Designing a nanobody against an S4 domain protein

The target was an RNA-binding S4 domain-containing protein from Rhodobacterales, possibly just one domain of the full protein. Its site consisted of a patch of strands and the loops beside them, mixing hydrophobic, polar and charged side chains.

The target sequence was: MSQEARLRVDKWLWQARFFKTRGLAAELVGSGQLRLNGAHVRKAAQVVKPGDTLTFPQGGRIRVIRVLGIGTRRGPAPEAQALYHDLTPEVPRDPAAPAAGPAPSRRERDRARALKRSALE

The starting binder, a 126-residue nanobody, was: QVQLVESGGGLVQPGGSLRLSCAASGSTSIYIGRGWYRQAPGKQRELVAHIFPNGDTNYADSVKGRFTISRDNAKNTVYLQMNSLKPEDTAVYYCNELGVDSSSLYGRNVKYIDSWGQGTQVTVSS

The two are predicted to dock like this:
């Protein structure tokens, strides 16, 4: 097909395996936390195409993802990984963080719990 | 907090060229990228070009092939080379840096931080 392929962004996120279910992907889009090419997503039915860049929170991180293709299904991980190029910046280490003692600090335990709560497949 | 200072705007004839500069200082946020937006009178602000930390770029369709975004990391400066300028390119051009408040990653909603320059006027007219 020579026509430009497009797909709803929530379906694409599920197809590319950023979210386990399409419902979770739709929740992200509906929360207003998705950026498309740097801009806020304003349409519930927003579509994406190859060359678009998505910025969104996932798994306690900010993901920056270049769409390379539109798939036909939610396939296995290698197929899904071929749909995008991962541009995600490395999270800088906080140089002011206190040195860890024999047991983790309260901040470290709270951070670990938050990461577990936000983790997605 | 990031401060952004734009320069390089001005008046130019159709077919001419201009180079915009955006120098940045400060920042403790997670850096997502820097870019250029523009706003013509009576119109909404629109993305022109964006450069990501790894050097990948994104362009509005209306400027592809004519505009080039680039950076000089040593000067913490991003440039927009604008060639083959048209009257419809007339606008105030704003530098933008997109970041994320790192502490918000453990909260309910992530907090994006948009930093904006003061804007620089580009006028393309005979």
């Amino acid at each position: 097909m020579s026509q430009e392929a497009r797909l709803r962004v929530d379906k694409w996120l599920w197809q590319a395996r950023f979210f386990k279910t399409r419902g979770l992907a739709a929740e992200l889009v509906g929360s207003g936390q998705l950026r498309l090419n740097g801009a806020h997503v304003r349409k519930a039915a927003q579509v994406v195409k190859p060359g678009d860049t998505l910025t969104f929170p996932q798994g306690g991180r900010i993901r920056v993802i270049r769409v390379l293709g539109i798939g036909t299904r939610r396939g296995p991980a290698p197929e899904a990984q071929a749909l995008y190029h991962d541009l995600t910046p490395e999270v800088p280490r906080d140089p002011a963080a206190p040195a860890a003692g024999p047991a983790p600090s309260r901040r470290e335990r709270d951070r670990a719990r938050a990461l577990k709560r936000s983790a997605l497949e | 907090q990031v401060q952004l200072v734009e320069s390089g705007g001005g008046l130019v004839q159709p077919g001419g060229s201009l180079r915009l500069s955006c120098a940045a200082s400060g920042s403790t946020s997670i850096y997502i990228g820097r870019g250029w937006y523009r706003q013509a009178p009576g119109k909404q602000r629109e993305l022109v070009a964006h450069i990501f930390p790894n050097g990948d770029t994104n362009y509005a369709d209306s400027v592809k092939g004519r505009f080039t975004i680039s950076r000089d990391n040593a000067k913490n400066t991003v440039y927009l080379q604008m060639n083959s300028l048209k009257p419809e390119d007339t606008a105030v051009y704003y530098c933008n840096e997109l970041g994320v408040d790192s502490s918000s990653l453990y909260g309910r909603n992530v907090k994006y931080i948009d930093s904006w320059g003061q804007g620089t006027q580009v006028t393309v007219s005979s």

Every structure and binding effect described here was computed rather than measured. Residues are numbered sequentially along each chain, without an antibody numbering scheme.

At the start, the binder's I32 and F52 covered a hydrophobic patch formed by the target's I62, V64 and L87. In CDR3, Y112 hydrogen-bonded to the target's backbone, and D114 formed a salt bridge with target R35. At each step a script changed the best binder so far, which we will call the template.

We began with I32V and N58V, and the binder was predicted to end up binding far worse. No reliable placement on the target emerged. I32 had rested against the target's I62 and V64, and N58 had hydrogen-bonded to its N37. Valine shortens the first side chain and cannot make the second's bond, so either loss could have mattered.

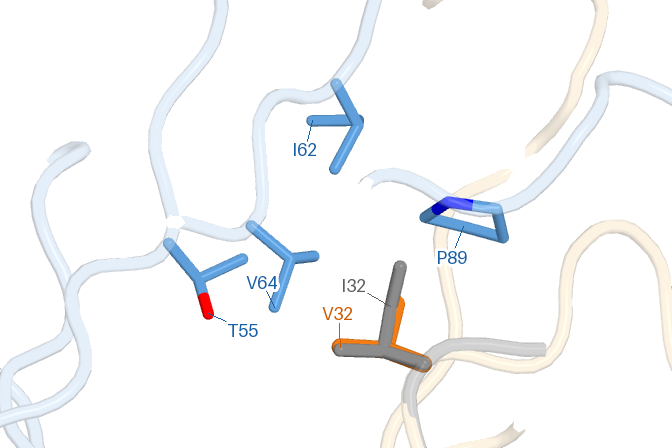
I32V laid onto the earlier pose near target T55, I62, V64 and P89, with the old side chain gray, the new one orange and target residues blue. Throughout, dashed lines are the polar contacts of just the one model drawn; some don't hold up in repeat predictions, and the text doesn't count them.

In silico, L98M with Y106S raised affinity for the target. Both lie in CDR3. L98 had only grazed target R35, while the flexible methionine also brushed G38 and T55. Position 106 had no lasting contact before or after, and binder Y112 traded its packing against target Q33 for H40. These small differences did not clearly explain the gain. This variant became the template.

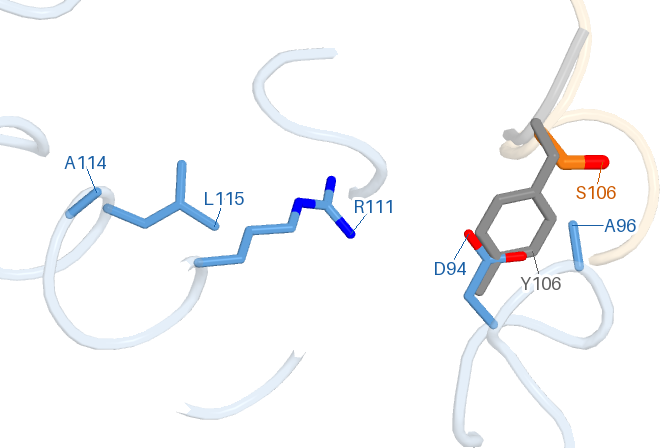
Y106S, with target D94, A96, R111, A114 and L115.

Carrying T57R and S102D, the binder formed a weaker predicted interaction than the template. Position 57, in CDR2, kept its backbone hydrogen bond to target R66, and position 102 stayed clear of the target. Binder N58 lost a hydrogen bond to target T53. An arginine so near R66 may have been electrostatically unwelcome, although the contacts did not establish that.

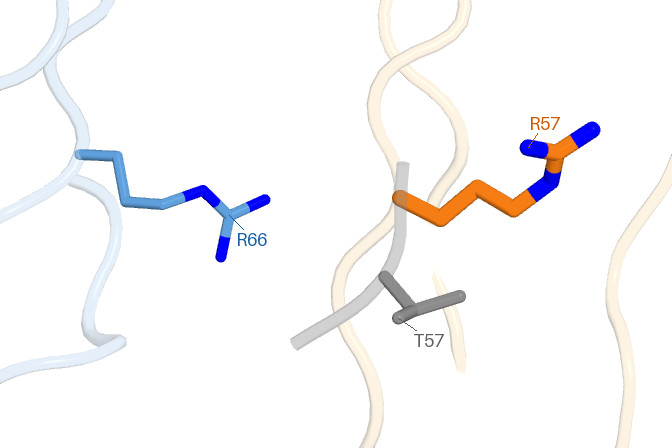
T57R, with target R66.

Next came Y31G, G33N and N54T, whose computed effect on binding was positive. In CDR1, position 31 still just skimmed target P89, and position 33 made no regular contact. In CDR2, threonine settled against target L87, which N54 had hardly reached, plausibly because its methyl group suits a leucine neighbour. Binder M98 and V110 gained packing against target T55 and Q33, respectively, though the bond from N58 to target T53 went. The three changes entered the template together, with none separately credited.

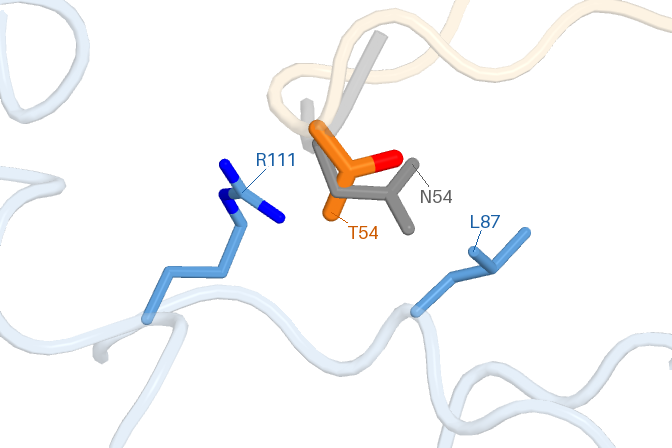
N54T, with target L87 and R111 and the old binder laid onto the new pose.

The L105M and Y112W changes hurt predicted binding badly. Methionine kept the leucine's contacts with target R61 and I62. Y112 had lain against target R35, T55 and I62 while hydrogen-bonding to the backbone of Q33 and T55. Tryptophan, bulkier and without a hydroxyl, lost those bonds and exchanged I62 for H40. The pose shifted, and binder I32 left target V64. The tyrosine's loss seemed the likelier cause.

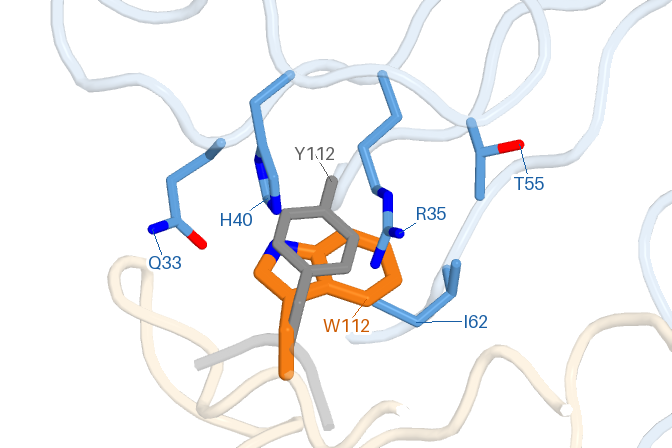
Y112W, with target Q33, R35, H40, T55 and I62 and the old binder laid onto the new pose.

Against the template, S102L with D114P was predicted to be far weaker, and yielded no dependable complex. S102 had not been engaging the target, but D114 had supplied the salt bridge to target R35. Proline removes that charge and restricts the backbone, either of which could have unsettled CDR3.

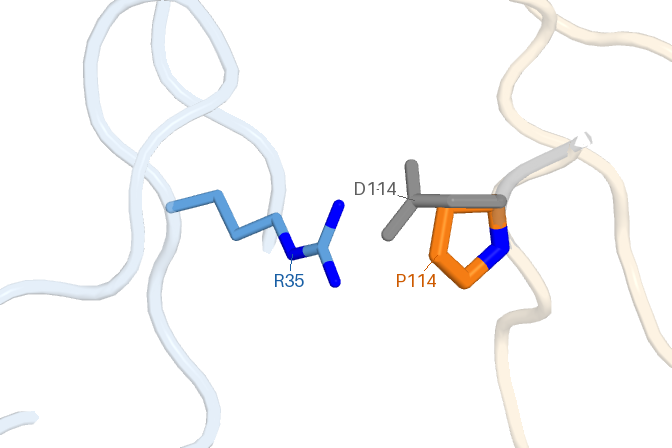
D114P laid onto the earlier pose, with target R35.

As for I30W, G31V and T54E, the modelled binder ended up binding far worse. Tryptophan extended position 30's contact from target V91 to P89 and P92, and position 31 still only brushed P89. Glutamate, however, gave up the threonine's contact with target L87 and put a negative charge near target E90. Repulsion may have outweighed the added packing.

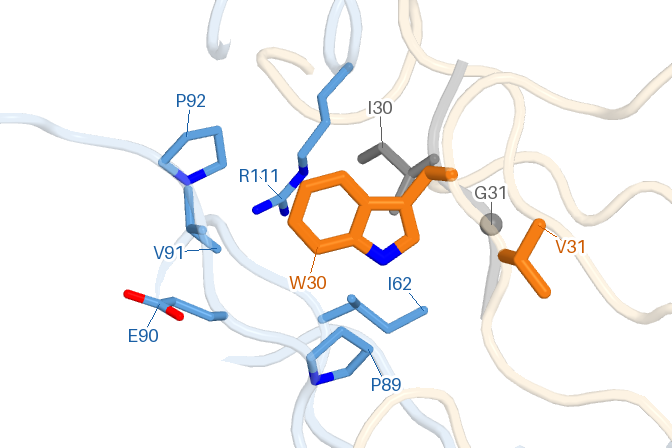
I30W and G31V, with target I62, P89, E90, V91, P92 and R111.

In silico, S27N with Y112D lowered affinity. Position 27, in CDR1, remained off the interface. D112 made a salt bridge with target R35 and still touched I62, but lost the tyrosine's hydrogen bonds to the backbone. The pose moved, and binder N109 and V110 loosened their hold on target Q33. A charge pair apparently could not replace the ring and hydroxyl.

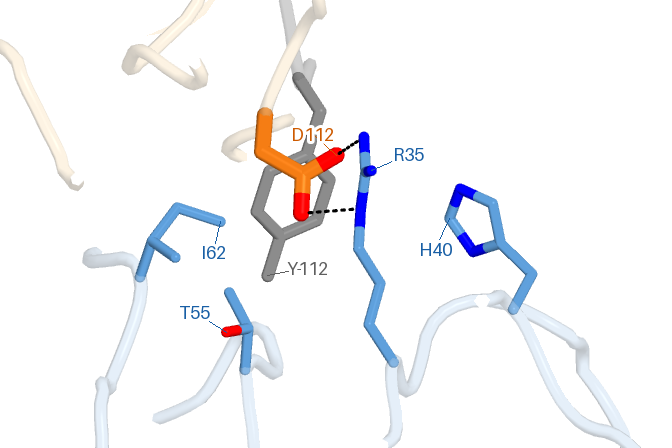
Y112D, with target R35, H40, T55 and I62 and the old binder laid onto the new pose.

With I32V, T57A and N109L, the predicted interaction was far weaker than the template's, and its geometry was uncertain. I32 had been touching the target's I62, V64 and P89, T57 had bonded through its backbone to R66, and N109 had hydrogen-bonded to Q33, which a leucine side chain cannot do. This second poor showing for I32V suggested that the isoleucine's reach mattered, without proving it.

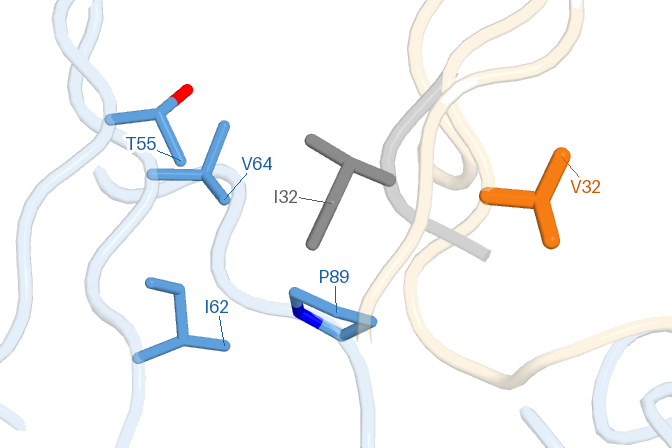
I32V laid onto the earlier pose, with target T55, I62, V64 and P89.

The computed effect of S27Y and F52Y was about neutral. Y52 preserved the phenylalanine's contacts with target T53, V64 and L87, as one might expect from the shared ring. Y27 reached target A99, where serine had touched nothing, while the pose shifted and binder I30 left target V91. The template stayed as it was.

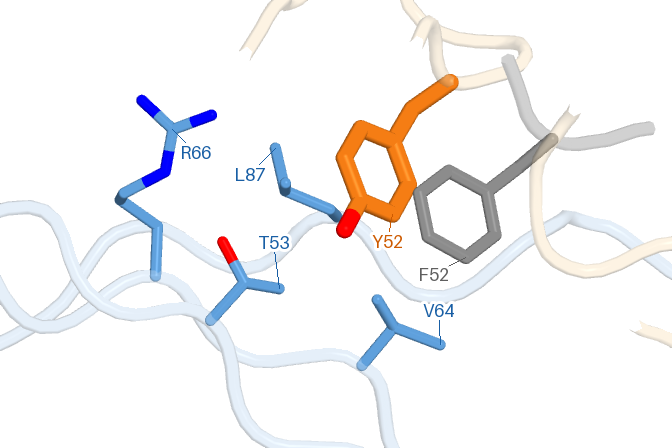
F52Y, with target T53, V64, R66 and L87.

The I30V, T57V and Y112R changes hurt predicted binding severely, leaving no trustworthy pose. I30 had touched target V91, and T57 had made its backbone bond to R66. Arginine at 112 removed the aromatic ring and would have brought positive charge beside target R35, a plausible problem, though the other changes may have contributed.

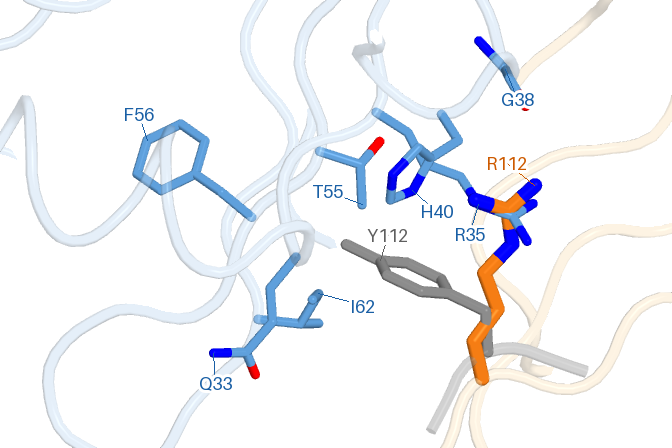
Y112R laid onto the earlier pose, with target Q33, R35, G38, H40, T55, F56 and I62.

Compared with the template, S29N with T54D came out far weaker in prediction, and could not be placed with any certainty. S29 had made no stable contact, whereas T54 had leaned on target L87. Like the earlier glutamate, aspartate was probably ill suited to a spot beside leucine and near acidic target residues.

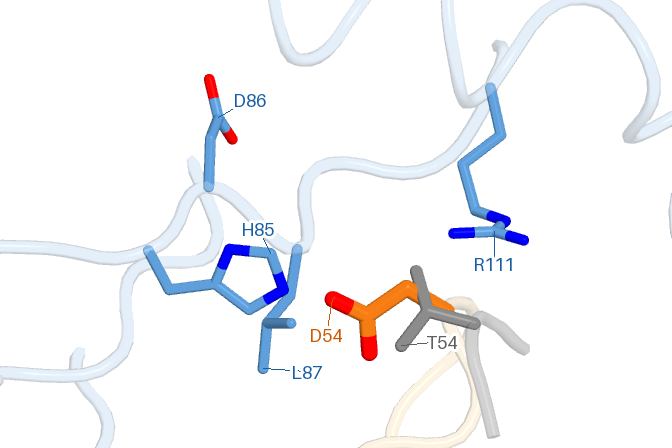
T54D laid onto the earlier pose, with target H85, D86, L87 and R111.

As for S27N and F52V, the binder was expected to bind far worse. Position 27 again made no contact. V52 kept target L87 but no longer reached T53 or V64, and binder I32 also lost V64. A new salt bridge from binder D56 to target R66 did not make up the difference. Since tyrosine had been tolerated, the patch seemed to need a large ring.

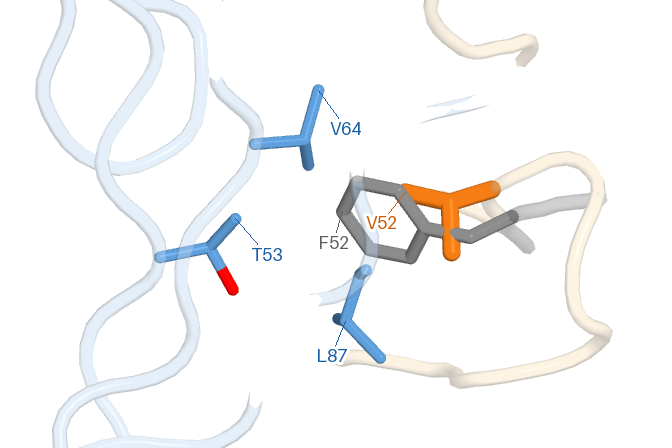
F52V, with target T53, V64 and L87.

In silico, S27L, H50N and N109S left affinity about unchanged. Position 27 stayed out of contact, N50 lost the histidine's packing against target N37, and the shorter S109 lost the hydrogen bond to target Q33. Binder N58 switched its hydrogen bond from target N37 to R66, while binder D56 gained a salt bridge to R66 and a hydrogen bond to H85. These gains may have offset the losses, and the template was kept.

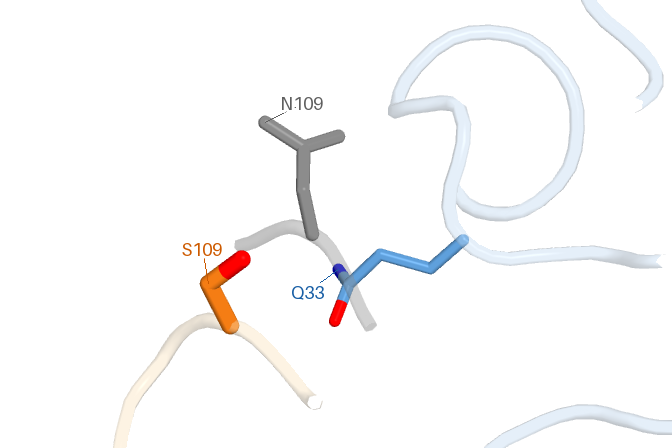
N109S, with target Q33 and the old binder laid onto the new pose.

Carrying M98D, V110G and Y112Q, the binder had a far weaker predicted interaction and no well-defined pose. M98 had lain against target R35 and T55, V110 against Q33 and P57, and Y112 across R35, T55 and I62. Together the changes stripped much of the nonpolar surface from CDR3, which probably left it without a firm seat.

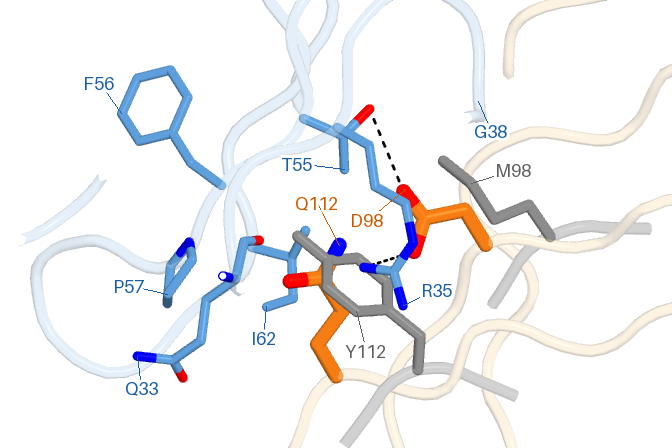
Y112Q and M98D, with target Q33, R35, G38, T55, F56, P57 and I62.

The best design overall came from the fourth step and carried Y31G, G33N, N54T, L98M and Y106S. It was predicted to bind far better than the start, with moderate confidence in the modelled interface.

Its sequence was: QVQLVESGGGLVQPGGSLRLSCAASGSTSIGINRGWYRQAPGKQRELVAHIFPTGDTNYADSVKGRFTISRDNAKNTVYLQMNSLKPEDTAVYYCNEMGVDSSSLSGRNVKYIDSWGQGTQVTVSS

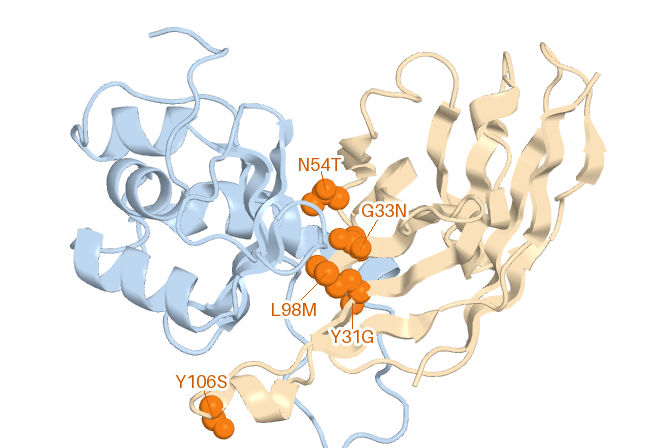
The final complex, with the target pale blue, the binder pale orange and side chains that differ from the start as orange spheres.

So what did this target want? Because changes always came in groups, the lessons are inferences. The predictions favored a binder that covered the target's hydrophobic patch with isoleucine at 32, phenylalanine or tyrosine at 52, and a small uncharged residue such as threonine at 54. Around target R35 and T55, they favored methionine at 98, aspartate at 114 and especially tyrosine at 112, which combined packing with hydrogen bonds to the target's backbone. Binder positions 27, 50 and 109 looked more adaptable. The predictions argued against shrinking 32 or 52, placing an acid at 54, putting proline at 114, or replacing Y112, even with another aromatic residue or one that gained a salt bridge.